# Substitutions in a minibinder against a PemK/MazF family toxin

The binder covered a surface of strands, loops and a short helical stretch on a type II toxin-antitoxin system PemK/MazF family toxin from Chloroflexota, where hydrophobic side chains lay among basic and small polar ones. All structures and binding outcomes described here were computed, not measured.

Target sequence: MPPTMSGGRCMAYRRGEVVLVPFPFSDLSTTKVRPAIVVSNDACHQLEPDLLLAAITSNVSAATGSFDYLIQHWKEAGLRFSLALKPVLFTLDPQRVIHTIGVLHLTDLAEIDKRLKLALGLR

Starting binder, 65 residues in three helices: DEEYFDYLLNFLIDDLEEAIVRKGQDRAEFEKSVRDTNKSAGVWTEEEKEKFAQKVEALREKYFQ

Co-folded model of the target and the binder:
């Protein structure tokens, strides 16, 4: 049976989910496990092998940029402390997802959408 | 679940250390970040709080004393 797309669990990940993933730093010498947000939609997951993810950080005091967003409903999303979105996007093979943490509250996802649209110059 | 918290703890400590090492945070800024994290820790078990406190103390010893 062909895999249902090599990341066949693209169908198992939906936009707004919070996942634990390996994240390579730009120096390529280190990879750290970090939470991230799935921002690719279901149509993308049916056509593309990889997830599109947005980075989040626990250093909320340093997340002061115009496109950063402090997640308000982190408890409901399965997180254990306050976190902020950074306008940093990356792709990942779904097979490399380590753990599914939860799902963002819809109001937080809407605010993240606003920040990502602005950072990418979209309307 | 126990592995999940350990991953999140490592993520927290890595971010705190990176702010010291790469961004030059001083002690006052570091302690503010610790206080900000502790505001969220009300849902942690006492064991989880102690693990965090121990790792934070290790950072204090390594970088600030």
């Amino acid at each position: 049976m062909p895999p249902t797309m090599s990341g066949g669990r693209c169908m198992a990940y939906r936009r707004g989910e919070v996942v634990l993933v390996p994240f390579p730093f730009s120096d390529l010498s280190t990879t750290k496990v970090r939470p991230a947000i799935v921002v690719s939609n279901d149509a993308c997951h049916q056509l593309e092998p990889d997830l599109l993810l947005a980075a989040i950080t626990s250093n909320v005091s340093a997340a002061t940029g115009s496109f950063d967003y402090l997640i308000q409903h982190w408890k409901e999303a399965g997180l254990r402390f306050s976190l902020a979105l950074k306008p940093v996007l990356f792709t990942l093979d779904p097979q490399r997802v380590i753990h599914t943490i939860g799902v963002l509250h819809l109001t937080d996802l809407a605010e993240i959408d606003k920040r990502l649209k602005l950072a990418l110059g979209l309307r | 679940d126990e592995e999940y918290f350990d991953y999140l703890l490592n993520f927290l400590i890595d971010d705190l250390e990176e702010a010291i090492v790469r961004k030059g945070q001083d002690r006052a800024e570091f302690e503010k970040s610790v206080r900000d994290t502790n505001k969220s820790a009300g849902v942690w078990t006492e064991e989880e709080k102690e693990k965090f406190a121990q790792k934070v103390e290790a950072l204090r010893e390594k970088y600030f004393q």

Each variant was made from, and compared with, the best design so far, termed the template.

## Y4F, L12A and D15Y

In the binder's first helix, Tyr4 contacted target His99 and Leu12 contacted target Phe81, while Asp15 formed a salt bridge to target Arg34 and hydrogen bonds to target Thr57 and Ser58. Here the substitutions lowered predicted binding. No reliable pose emerged. Losing the aspartate's polar contacts may have contributed, but no substitution was tested alone.

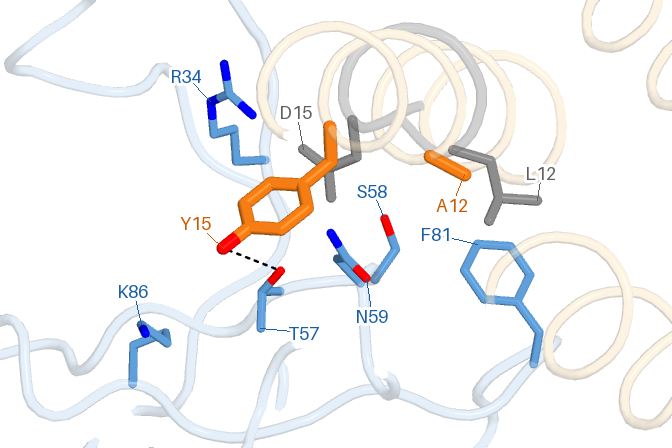
D15Y and L12A near target Arg34, Thr57, Ser58 and Phe81, with old side chains gray, new ones orange and target residues blue. Only one of the repeated predictions is pictured each time, with dashes for its possible hydrogen bonds; the text counts only contacts that most of the models share.

## D15Y, A19L and Q25Y

Binder Asp15 was replaced together with first-helix Ala19 and loop residue Gln25, both of which grazed target Asn59. After these substitutions, the binder showed a loss in predicted affinity relative to the template. It could not be placed with confidence. D15Y, shared with the preceding variant, was the likeliest cause, since a bulky neutral ring cannot reproduce a carboxylate's salt bridge.

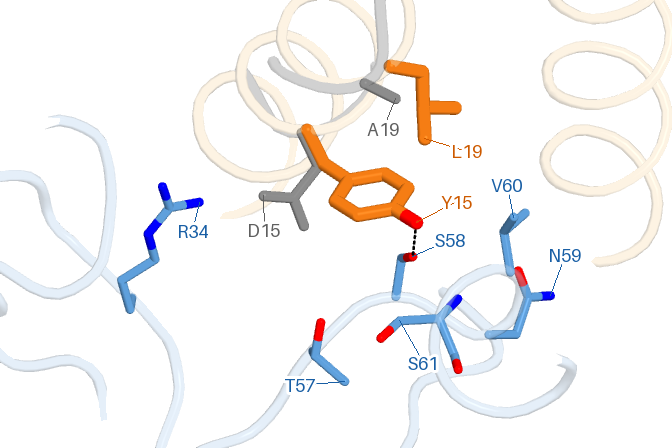
D15Y and A19L near target Arg34 and Thr57 through Ser61.

## D36S

Asp36, in the binder's second helix, lightly touched target Ser61. Predicted binding moved in neither direction, and the template was retained. The serine brushed target Val60, and binder Ser33 lost its hydrogen bond to target Ser61, suggesting that this bond mattered little.

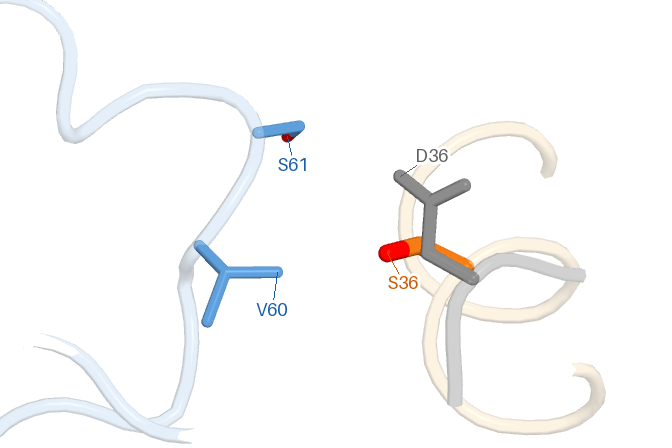
D36S beside target Val60 and Ser61.

## S33A and W44A

Binder Ser33 hydrogen-bonded to target Ser61, while Trp44, in a binder loop, lay against target Phe81 and bonded to the backbone of target Arg80. The modelled outcome for engagement of the target was a loss. No dependable pose remained. Removal of the large indole seemed the more probable cause, as the serine's bond had appeared dispensable with D36S.

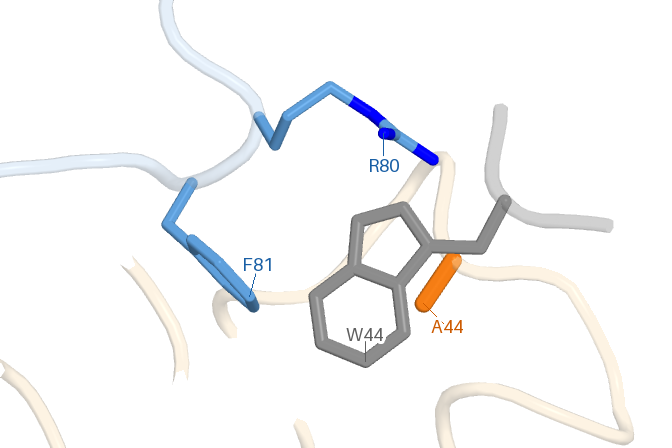
W44A beside target Arg80 and Phe81.

## D15E

Binder Asp15, the partner of target Arg34, Thr57 and Ser58, was lengthened by a methylene group. The effect on predicted binding was strongly positive, and this variant became the template. Glutamate kept the hydrogen bonds and added packing against target Thr57, although binder Phe11 lost some contacts. The salt bridge was absent from this model but returned in later ones. The longer side chain probably let the carboxylate reach its partners more comfortably.

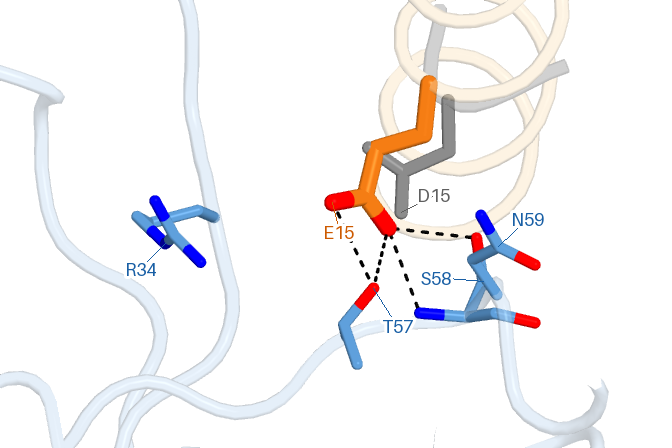
D15E among target Arg34, Thr57, Ser58 and Asn59.

## E29I and S40N

In the binder's second helix, Glu29 had no persistent target contact, whereas Ser40 sat against target Trp74 and Phe81 and bonded to the backbone of target Ser82. Checked in silico, the pair looked like a downgrade. Binder Ile29 stayed out of contact, and Asn40 only skimmed the target, losing the backbone bond. The larger amide probably fitted this site poorly.

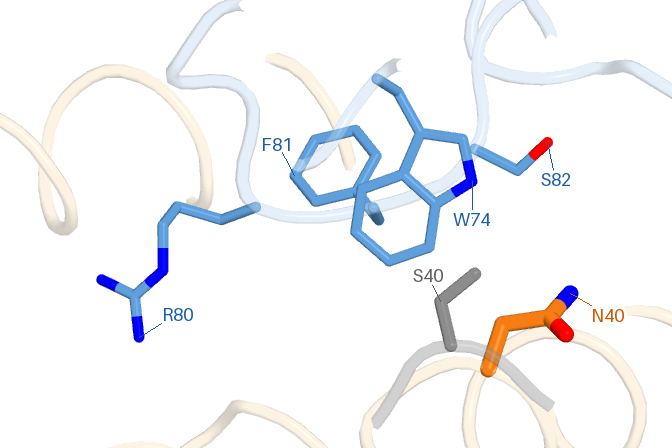
S40N near target Trp74, Phe81 and Ser82.

## Y4I, L12V and T37I

Binder Tyr4 rested on target His99 and Ile101, binder Leu12 met target Phe81, and Thr37 in the binder's second helix had no stable contact. Here the substitutions raised predicted binding, and all three were carried forward. Binder Ile4 retained contact with target Ile101, binder Val12 touched target Ser58 and Phe81, and binder Ile37, Phe5 and Leu9 also gathered around that phenylalanine. Fuller burial of its ring plausibly explained the gain, though the individual contributions were unresolved.

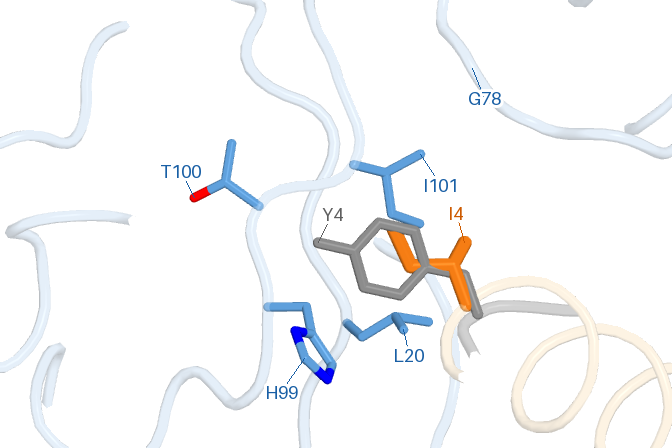
Y4I near target Leu20, His99 and Ile101.

## E3S

Glu3, early in the binder's first helix, made only glancing contact with target His99. After E3S, the binder showed a large loss in predicted affinity. The serine had no lasting contact, and binder Phe5 and Leu9 came away from target Phe81. The glutamate's own contacts did not explain so large an effect.

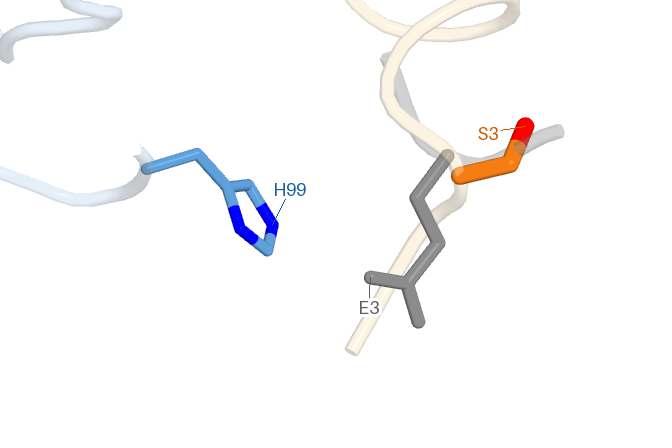
E3S beside target His99.

## Y7I

Tyr7, in the binder's first helix, spanned target Leu20, Val33, Ile98 and His99. The direction of predicted binding was sharply downward. Isoleucine reached only target Leu20 and Val33, and binder Ile37 and Ser40 lost packing against target Phe81. Reduced coverage may have contributed, although its cost could depend on neighbouring binder residues.

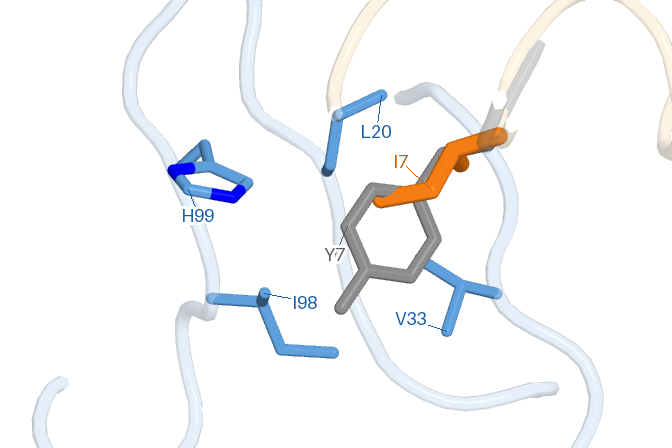
Y7I against target Leu20, Val33, Ile98 and His99.

## E18Q and E48D

Glu18 in the binder's first helix had no regular partner, while Glu48 in its third helix formed a salt bridge with target Arg80. The computed outcome for engagement was essentially no change, and the template stood. Binder Gln18 grazed target Lys32, and binder Asp48 preserved the bridge, suggesting that either acidic side chain sufficed.

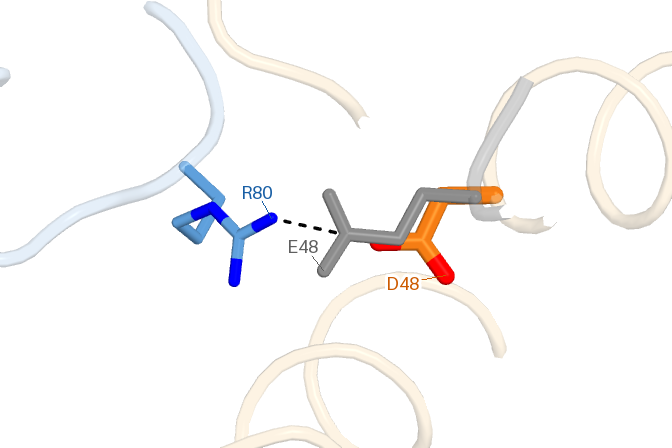
E48D beside target Arg80.

## L8K

Leu8, in the binder's first helix, was enclosed by target Leu20, Pro35, Leu79, Arg80, Phe81 and Ile101. The effect of L8K on predicted binding was strongly negative. The complex could not be modelled reliably, presumably because a positive charge was costly to bury in a largely hydrophobic pocket beside an arginine.

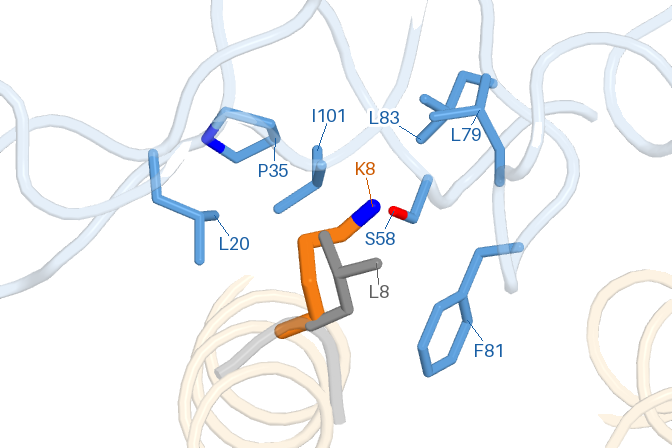
L8K among target Leu20, Pro35, Leu79, Phe81 and Ile101.

## Y7I and L8V

Binder Tyr7, on the target's strands, and binder Leu8, in the adjoining pocket, were both replaced by smaller branched residues. Assessed computationally, the variant looked about level with the template, which was kept. Binder Ile7 touched target Leu20 and Val33, and binder Val8 touched target Leu20 and Phe81. Valine apparently offset the penalty of Y7I alone, but the contacts did not reveal how.

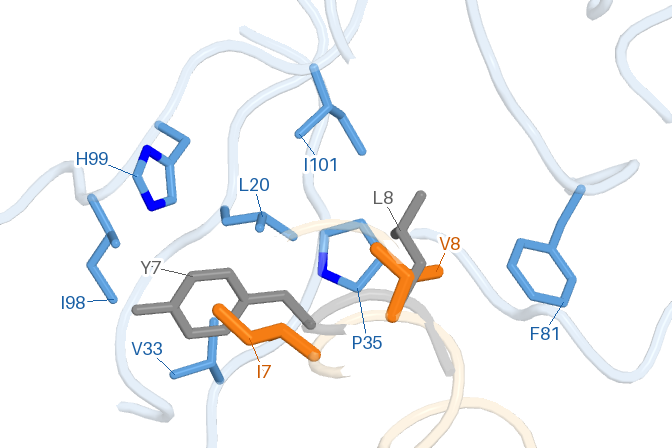
L8V and Y7I near target Leu20, Val33, Phe81 and His99.

## E3Y and F5N

Binder Glu3 brushed target His99, and binder Phe5, also in the first helix, lay against target Arg80 and Phe81. Here the substitutions greatly lowered predicted binding. Binder Tyr3 found no steady partner, while binder Asn5 hydrogen-bonded to target Arg80 but left target Phe81. Lost hydrophobic packing was a plausible cause, although E3S suggested that removing the glutamate could have been enough.

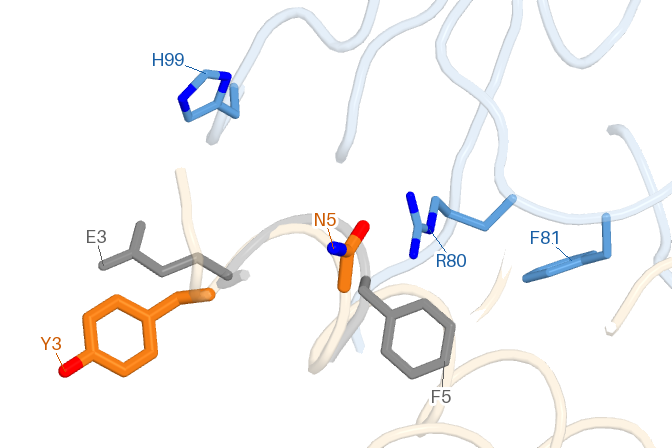
F5N and E3Y near target Arg80, Phe81 and His99.

## V43W

Val43, ending the binder's second helix, contacted target Trp74, Lys75 and Arg80, bonding to the last through its own backbone. After V43W, the binder showed parity in predicted affinity with the template, and the substitution was not adopted. Tryptophan contacted only target Lys75, its larger surface perhaps compensating for the contacts lost.

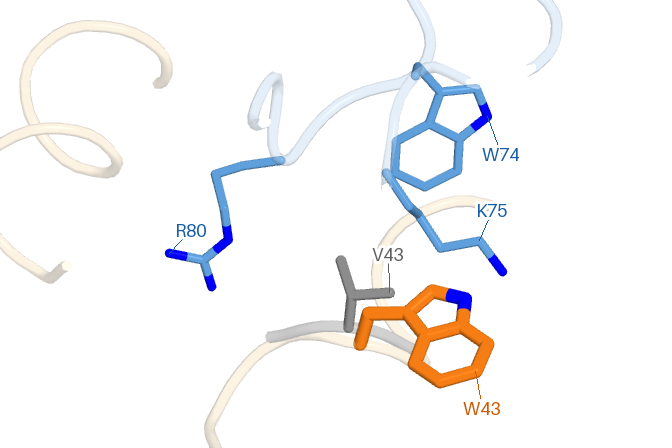
V43W beside target Trp74, Lys75 and Arg80.

## I4Y, F11E and S40Y

Binder Ile4 touched target Ile101, binder Phe11 covered target Arg34, Pro35 and Thr57, and binder Ser40 nestled against target Trp74 and Phe81. Predicted binding moved steeply downward. No trustworthy pose was obtained. Tyrosine had been accommodated at binder position 4 in the starting design, so the charge at 11 or the bulk at 40 was more likely responsible.

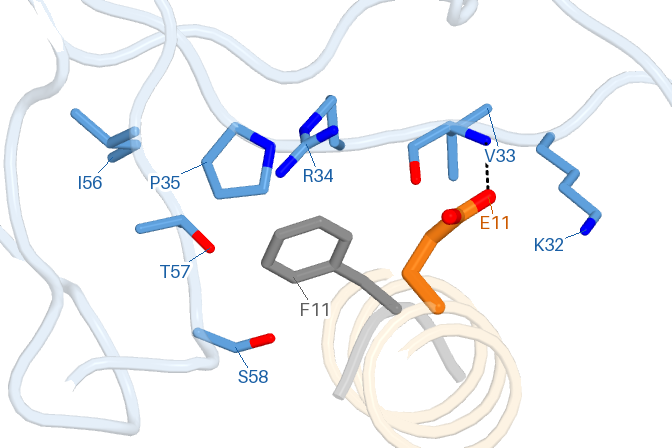
F11E near target Arg34, Pro35 and Thr57.

## D1S and F52V

The binder's N-terminal Asp1 lightly touched target Arg80, and Phe52 in its third helix had no consistent target contact. The predicted outcome for engagement was an improvement, and both substitutions entered the template. Binder Ser1 still only grazed target Arg80, and binder Val52 just reached target Phe81. These marginal contacts left the gain unexplained.

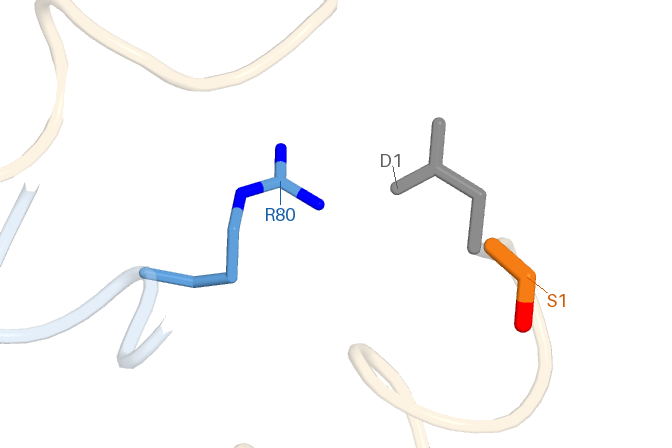
D1S beside target Arg80.

## E15F and S40D

Binder Glu15 bonded to target Arg34, Thr57 and Ser58, and binder Ser40 to the backbone of target Ser82. The effect of the pair on modelled binding was negative. Binder Asp40 preserved the serine's contacts, whereas Phe15 traded the polar network for packing against target Ser58 and Ser61. That trade probably accounted for the loss, although a cost from the new charge at binder position 40 was not excluded.

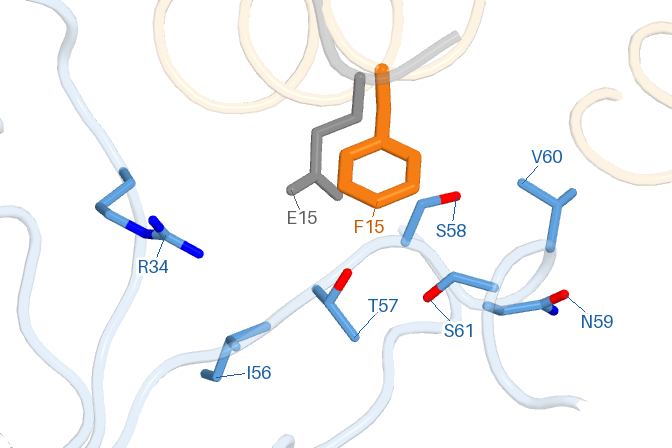
E15F near target Arg34, Thr57, Ser58 and Ser61.

## F11P

Phe11, midway along the binder's first helix, lay over target Arg34, Pro35 and Thr57. Evaluated in silico, F11P looked like a step down. Proline contacted only target Val33, and binder Ile4, Tyr7 and Leu8 each lost some packing. Besides removing the aromatic ring, proline probably distorted the helix, since it lacks a backbone amide hydrogen.

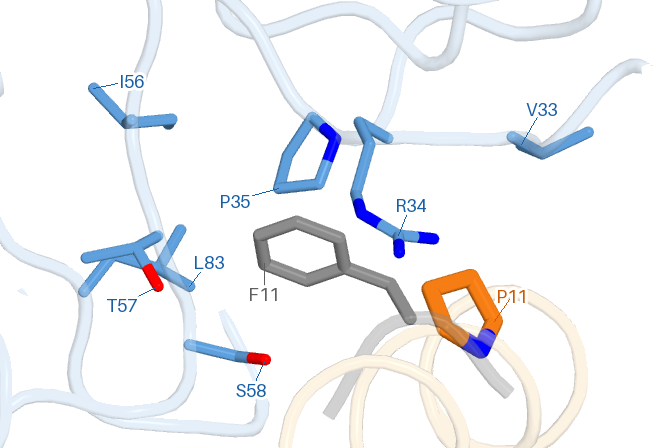
F11P near target Val33, Arg34, Pro35 and Thr57.

## The final design and the target's preferences

The best design carried D1S, Y4I, L12V, D15E, T37I and F52V. It was predicted to bind far better than the starting design, and its interface was modelled with confidence.

Final sequence: SEEIFDYLLNFVIDELEEAIVRKGQDRAEFEKSVRDINKSAGVWTEEEKEKVAQKVEALREKYFQ

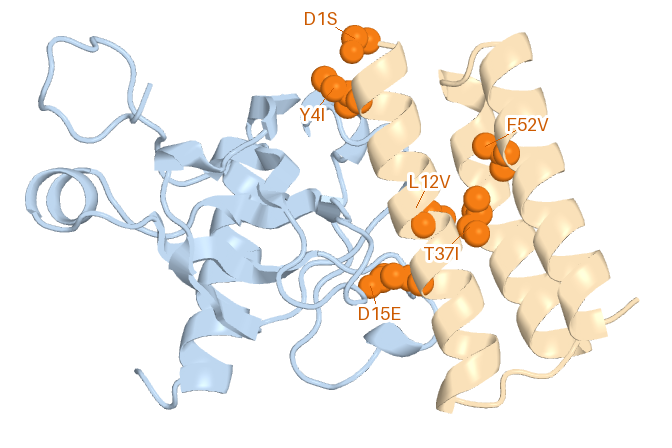
The final complex, with the target pale blue, the binder pale orange and side chains differing from the start as orange spheres.

The predictions favored a hydrophobic first-helix face, with binder Ile4, Tyr7, Leu8 and Phe11 covering the target's strands, and binder Phe5, Leu9, Val12, Ile37 and Trp44 surrounding target Phe81. The clearest single preference was for glutamate at binder position 15, facing target Arg34, Thr57 and Ser58. The models also favored keeping the binder's small Ser40 and, for unclear reasons, Glu3, while accepting either acid at position 48 and valine or tryptophan at 43.

Within the binder, the predictions argued against lysine at 8, proline at 11, and isoleucine at 7 unless paired with valine at 8. On the weaker evidence of combined substitutions, they also disfavored aromatic residues at 15, charge at 11, a polar residue at 5, larger side chains at 40 and removal of Trp44.